Mutating a minibinder against a bacterial HepT-like protein

The starting design was a 74-residue minibinder that laid two helices against a largely helical face of its target, a bacterial HepT-like domain-containing protein.

Target sequence: MDSGVKRKIEFEITQLDQLLSDAEPLLALCKIKVPDFVELSAAALCLHSFYNGVENILLLIVKQIDAEIPIGDKWHKKLLDRAFEQTNLRTAVFREDFKEKISEYLNFRHFVRHAYSFKLKWTEIEDLVVNMEEIWAVLKEELNLFMKNN

Starting binder: DIKKYLPYLMIIAKLLKREAEGGDDEDAPVIKGFISILRKAIEIFADEADEEQREEIEELEEEVEEIEERLANN

Modelled complex:
Amino acid sequence: MDSGVKRKIEFEITQLDQLLSDAEPLLALCKIKVPDFVELSAAALCLHSFYNGVENILLLIVKQIDAEIPIGDKWHKKLLDRAFEQTNLRTAVFREDFKEKISEYLNFRHFVRHAYSFKLKWTEIEDLVVNMEEIWAVLKEELNLFMKNN
Amino acid sequence: DIKKYLPYLMIIAKLLKREAEGGDDEDAPVIKGFISILRKAIEIFADEADEEQREEIEELEEEVEEIEERLANN
């Protein structure tokens, strides 16, 4: 992998680290109490920004290595699916065992685009919010391994 | 109580600025929805704010206006 591409991926990882660091008081609060409307809205936006950050990394990888970007109505899904595929040019970015969990974050992103945040229910996003930091730690390990092997 | 919520309103504003800087037109409806939440909160809390809190609310309003301008300019 080109060193310029690695540096761009590392920058995006830093941006995601910062995002979660900025949100840390909110995420900690959500682990000990049911968030109210303002807190829930902040959590929902944090989930949306988190997936966009992960997706930006995937876009860098497929653009720079595969030289082909998914297109069409379902390009977000196609892009995510490609992250679990090995090609002649690269290994899989993420292990298959993470596909279902990561897909839940994408599904929430689609939900937010089609619904106003004021209709959110904590029970529907609790798992995503509570597990976000752990999921990021796992994805970051996978990205570091990917960059080392490619 | 306004003191409880200001930190979380600032988190929302910070996240929205980050999203608006990304320049993805698909996110504009999401950003506008959360701006509506911020403006509603500002309206509710402006009546209860003391002088120090009023300064923070003014800063938040300026950030919301900046985000709205970015969306209008694409």

The structures here were all modelled, so every effect on binding is a prediction, not a measurement.

The binder's Ile12, Leu15, Leu16 and Phe34 gathered around target Leu45. On one side, binder Tyr5 and Tyr8 covered the area around target Leu26, Val38 and Glu39. On the other, binder Glu19, Glu26 and Asp27 met a polar patch including target His48, Asn52 and Arg109. Each mutant was built on the best design so far and compared with it, and its mutations were kept only if it ranked higher.

Phe34→Leu ranked far lower. In the binder's second helix, the phenylalanine had reached target Ser41, Leu45 and Ser117, while leucine reached only Leu45. Binder Lys14 and Glu19 also lost polar contacts, suggesting that the ring helped seat the wider interface.

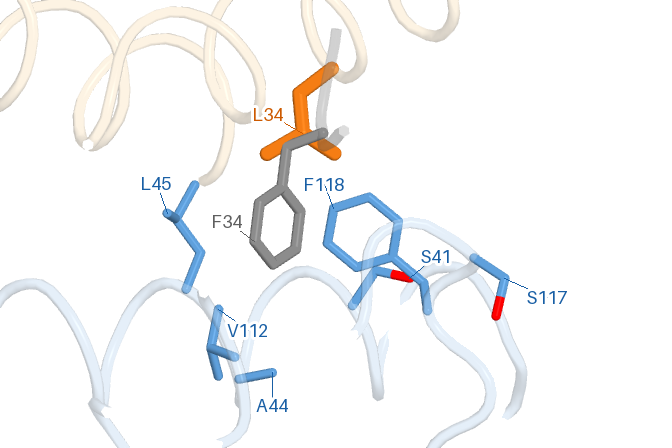
Phe34→Leu near target Ser41, Leu45 and Ser117, with the old side chain in gray, the new one in orange and target residues in blue. Here and below, any dashes link polar atoms that lie close in one sampled model; the text counts only contacts that most of the models share.

Val30→Tyr ranked lower. Valine, one turn earlier in that helix, had nestled against target His48, Val112 and Arg113. Tyrosine traded Arg113 for Leu45, and the binder lost its Lys14 salt bridge and its Ile37 contact with target Phe37. The ring may have been too bulky for this spot.

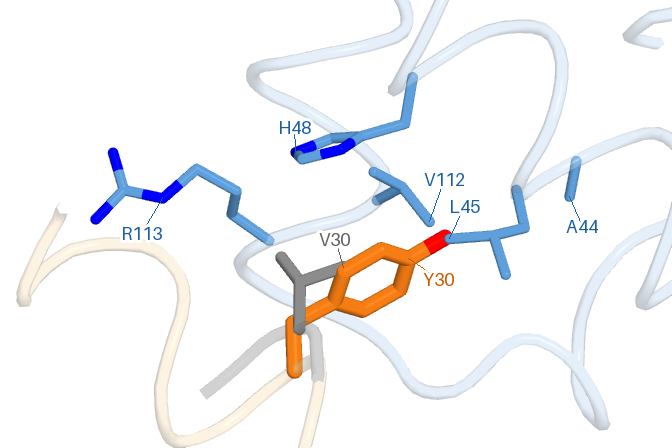
Val30→Tyr with target Leu45, His48, Val112 and Arg113.

Pairing Leu16→Met with Glu19→Asp in the first helix also gave a lower rank. Methionine only grazed target Leu45, where leucine had sat snugly. The shorter aspartate kept hydrogen bonds to target His48 and Ser49 but missed Asn52 and the Ser49 backbone. Either loss could have mattered.

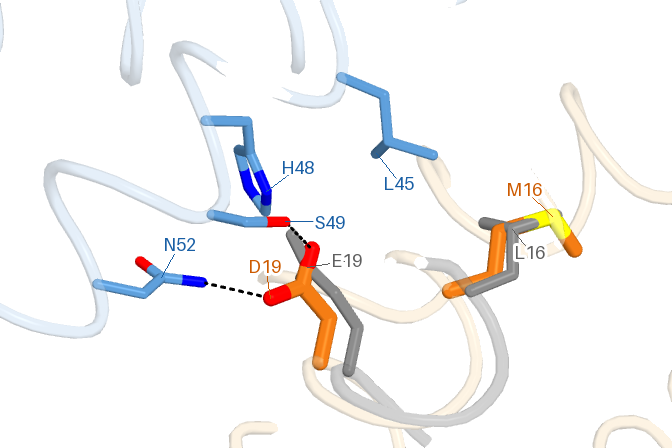
Leu16→Met and Glu19→Asp with target Leu45, His48, Ser49 and Asn52.

The mutant with Arg18→Lys and Asp27→Asn ranked lower. Lysine formed a salt bridge with target Asp22, giving up arginine's contacts with Leu19 and the Gln15 backbone. Asparagine let go of target His48 and, being neutral, offered Arg109 a hydrogen bond in place of a salt bridge. Binder Glu19 also lost target Asn52.

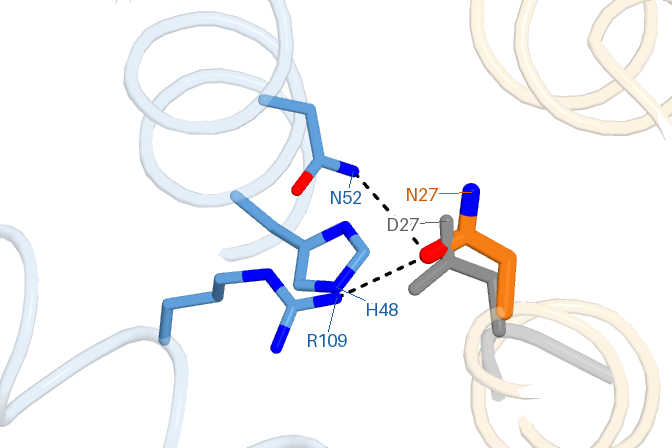
Asp27→Asn with target His48, Asn52 and Arg109.

Leu16→Ala plus Glu26→Val fell far lower in rank. Alanine hardly reached target Leu45. Valine cannot reproduce glutamate's hydrogen bonds to target Trp75 and His76 or its salt bridge to Arg109, and it found no lasting contact. Neighboring binder Asp27 lost target Asn52 and Arg109 too, so both nonpolar and polar contacts suffered.

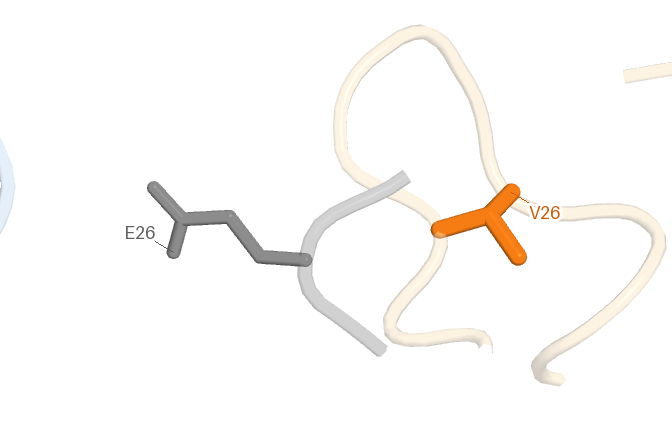
Glu26→Val, with the old binder overlaid on the new pose and no target residue near enough to draw.

Leu15→Ala alone ranked far lower. From the first helix, leucine had spanned target Leu19, Leu45 and Cys46, whereas alanine touched only Leu45. A methyl group probably left this hydrophobic hollow underfilled.

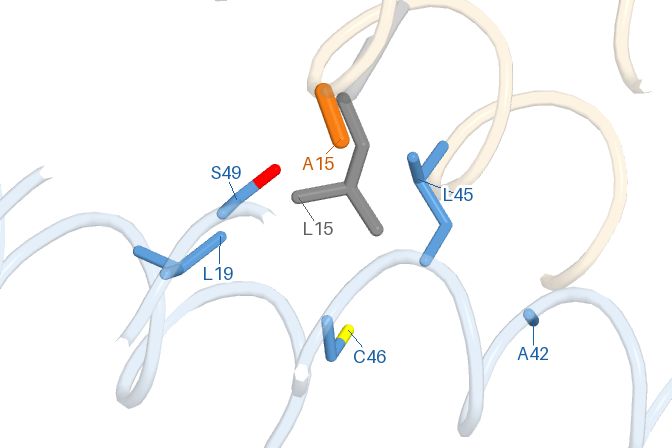
Leu15→Ala with target Leu19, Leu45 and Cys46.

Combining Leu16→Met and Arg18→Leu produced a far lower rank. The original residues had contacted target Leu45, Gln15 and Leu19, but the mutant could not be placed on the target reliably, so its contacts offered no explanation.

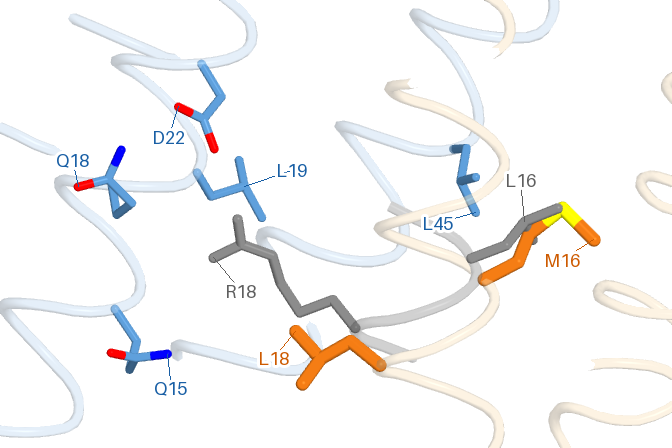
Leu16→Met and Arg18→Leu near target Gln15, Leu19 and Leu45.

Arg18→Asn with Asp24→Phe ranked about level, so neither was kept. Asparagine had no persistent target contact. In the loop between the binding helices, aspartate had only brushed target Arg109, while phenylalanine lay against Asn52, Leu59 and Trp75. Binder Glu26 leaned on target His76 but lost its hydrogen bond to Trp75, and binder Glu19 lost Asn52. Gains and losses may have cancelled.

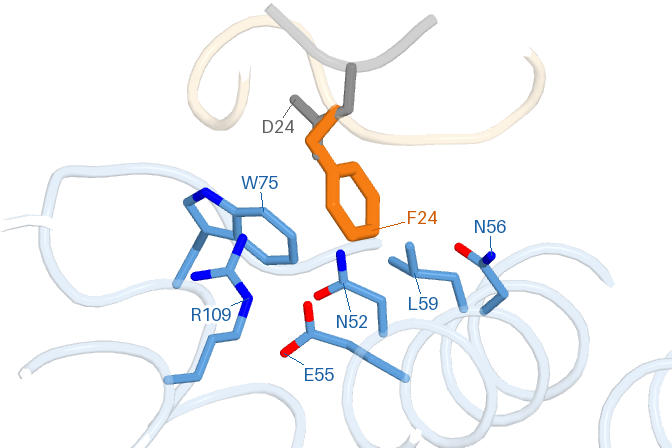
Asp24→Phe with target Asn52, Leu59, Trp75 and Arg109.

Val30→Asn ranked far lower. Asparagine left target His48, Val112 and Arg113 to hydrogen-bond with Tyr116, and binder Glu26 lost its bond to target Trp75. Taken with the tyrosine mutant, this suggested a site suited to a compact, nonpolar side chain.

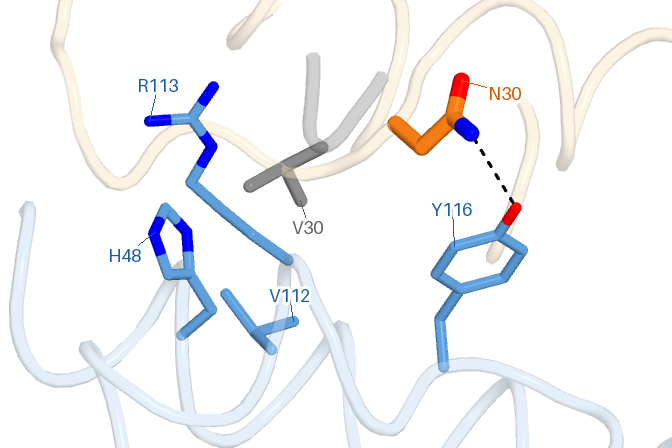
Val30→Asn with target His48, Val112, Arg113 and Tyr116.

With Lys14→Arg and Leu15→Lys, the rank was far lower. Arginine did not maintain the salt bridge to target Asp22, and the new lysine left leucine's hollow for target Ser49. The binder shifted, gaining contacts through Leu9 and Phe34 while its Tyr5 lost target Asp36. The cost of burying a charge at position 15 is a plausible cause, though it was not isolated.

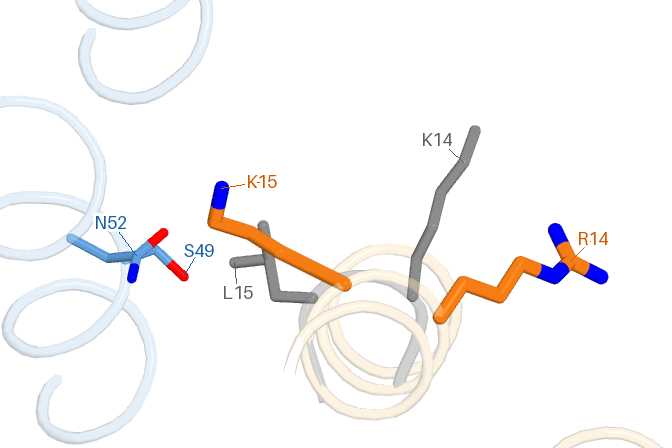
Lys14→Arg and Leu15→Lys, with the old binder overlaid on the new pose and target Ser49 and Asn52 drawn.

Phe34→Val ranked far lower. Valine lost target Ser41 and Ser117 and scarcely met Leu45. As with leucine here, being hydrophobic was apparently not enough without the ring's reach.

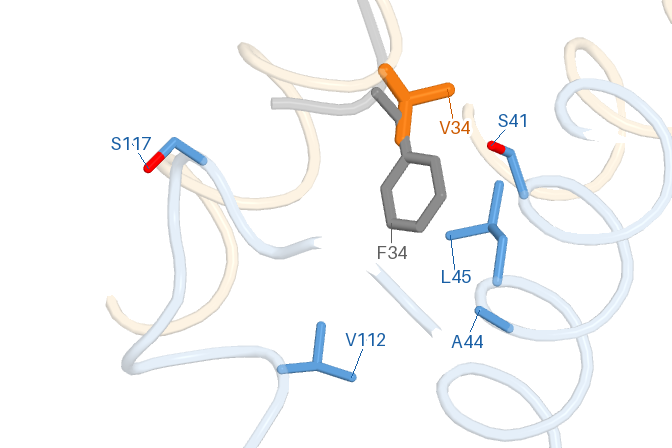
Phe34→Val with target Ser41, Leu45 and Ser117.

Glu26→Gln came out lower in rank. Glutamine is nearly the same shape but uncharged, and it abandoned target Trp75, His76 and Arg109 to hydrogen-bond with Arg113. Since valine had lost the same partners, the carboxylate appeared to be what held them.

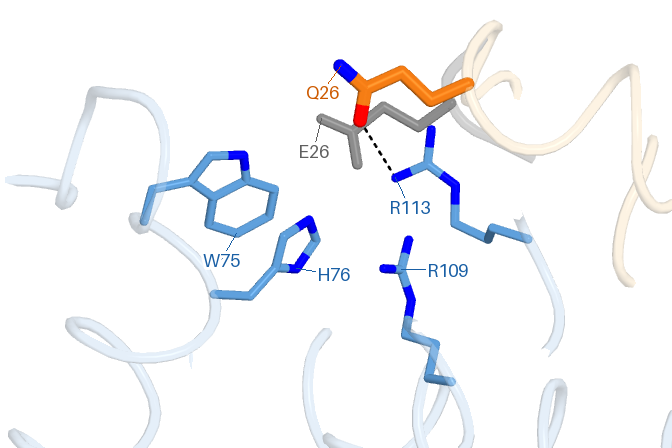
Glu26→Gln with target Trp75, His76, Arg109 and Arg113.

Leu15→Lys together with Phe34→Tyr ranked far lower. Lysine again left the hollow, only skimming target Ser49. Tyrosine kept target Leu45 and exchanged Ser41 and Ser117 for Ala44, His48, Phe108 and Val112. The pose moved, and binder Tyr5 and Tyr8 changed partners. Because the other Leu15→Lys mutant had also shifted, this said little about tyrosine itself.

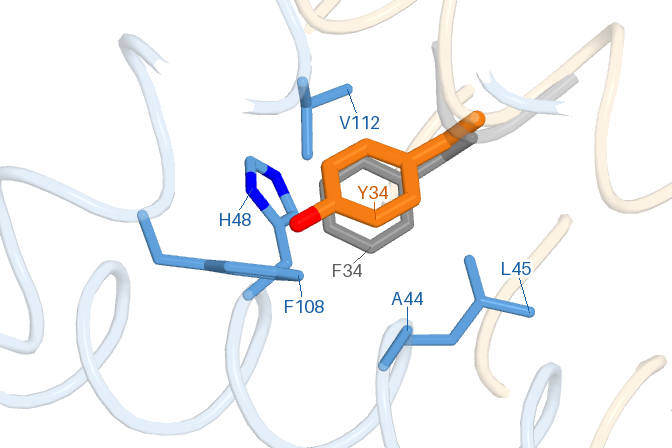
Phe34→Tyr, with the old binder overlaid on the new pose, among target Ala44, Leu45, His48, Phe108 and Val112.

Asn74→Phe ranked higher and became the best design so far. Neither residue made lasting contact with the target from this position at the binder's C-terminus, so the contacts did not explain the gain.

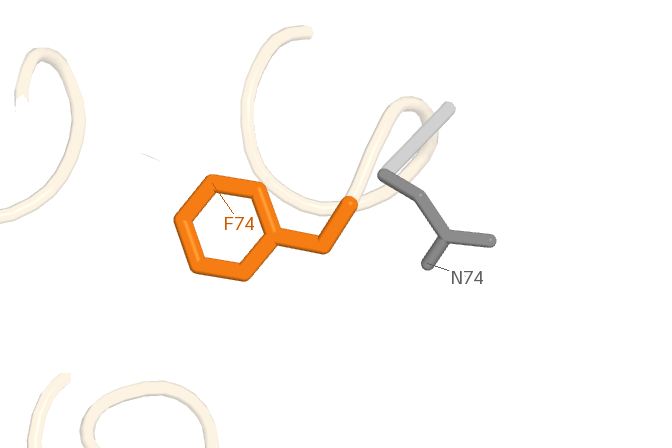
Asn74→Phe, with no target residue near enough to draw.

On that background, Lys4→Arg left the rank essentially unchanged and was dropped. Near the start of the first helix, lysine had formed a salt bridge with target Asp36. Arginine kept it and added one to Glu39, but remained near the like charge of target Lys33. Exposed salt bridges often add little because water competes for them.

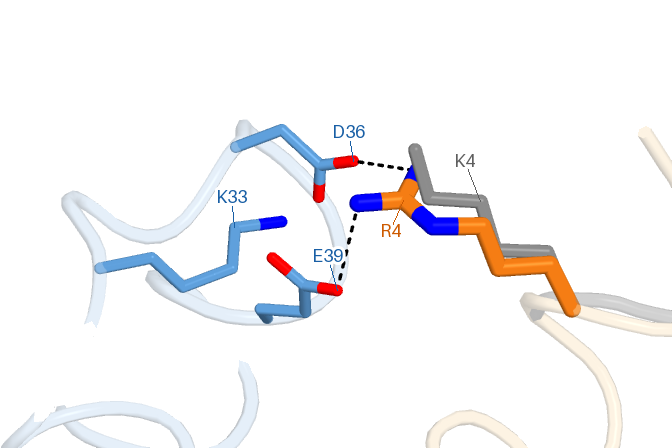
Lys4→Arg with target Lys33, Asp36 and Glu39.

Glu19→Gln ranked far lower. Glutamine hydrogen-bonded to target Ser49 and Asn52 but lost glutamate's bonds to His48 and the Ser49 backbone. Aspartate had also missed that backbone bond, so both charge and length probably mattered here.

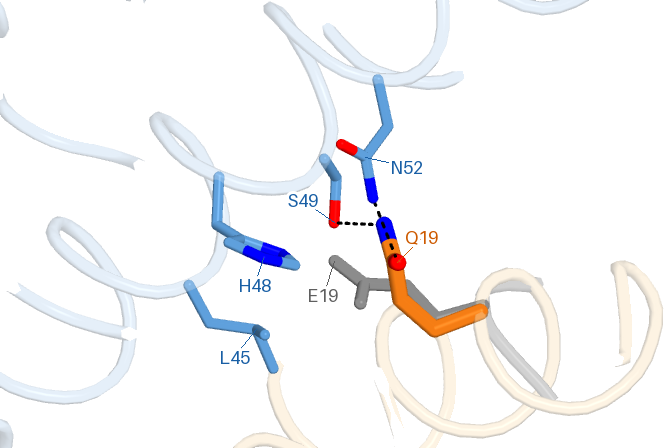
Glu19→Gln with target His48, Ser49 and Asn52.

Ile12→Met with Gly33→Lys ranked higher, and both were kept. Methionine retained isoleucine's contacts with target Ala42 and Leu45 but lost Ser41. In the second helix, glycine had been only marginally near target Phe118, while lysine hydrogen-bonded to the Val112 backbone. Binder Ile11 gained target Ala23 and binder Phe34 gained Ala44 and Val112, although binder Leu9 lost Val38. Replacing glycine may also have steadied the helix, but neither mutation was tried alone.

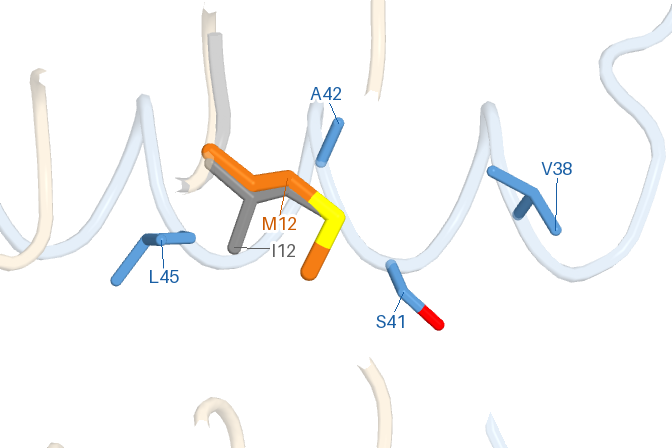
Ile12→Met with target Val38, Ser41, Ala42 and Leu45.

The best design overall carried Ile12→Met, Gly33→Lys and Asn74→Phe. It ranked higher than the start, and its interface was predicted with confidence.

Final binder: DIKKYLPYLMIMAKLLKREAEGGDDEDAPVIKKFISILRKAIEIFADEADEEQREEIEELEEEVEEIEERLANF

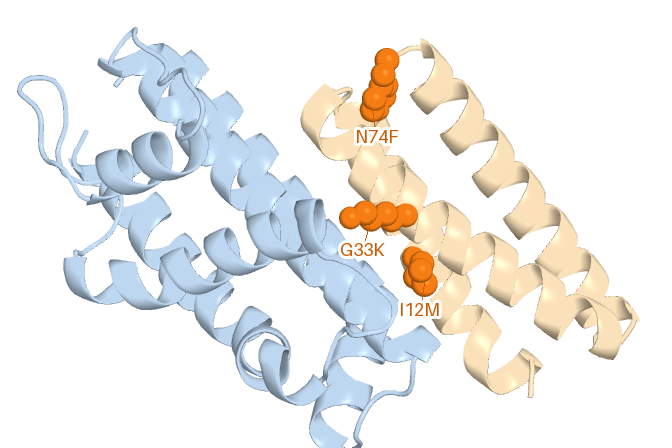
The final complex, with the target in pale blue, the binder in pale orange and the side chains that differ from the start as orange spheres.

For this target, the predictions favor a well-filled hydrophobic center around its Leu45. On the binder, that means leucine at 15, a large ring such as phenylalanine at 34 and a compact nonpolar residue like valine at 30. Leu16 belongs to the same cluster, though it was never changed alone. Binder Tyr5 and Tyr8 cover the flank but were not tested.

Beside that center, the predictions favor acidic binder residues: Glu19 for target His48 and Ser49, Glu26 for Trp75, His76 and Arg109, and, on less direct evidence, Asp27 for Asn52 and Arg109. They also support Met12 and Lys33 as a pair, and Phe74 for unexplained reasons. They argue against shrinking binder residues 15 or 34, placing a charge at 15, making 30 bulky or polar, and turning either of those glutamates into glutamine.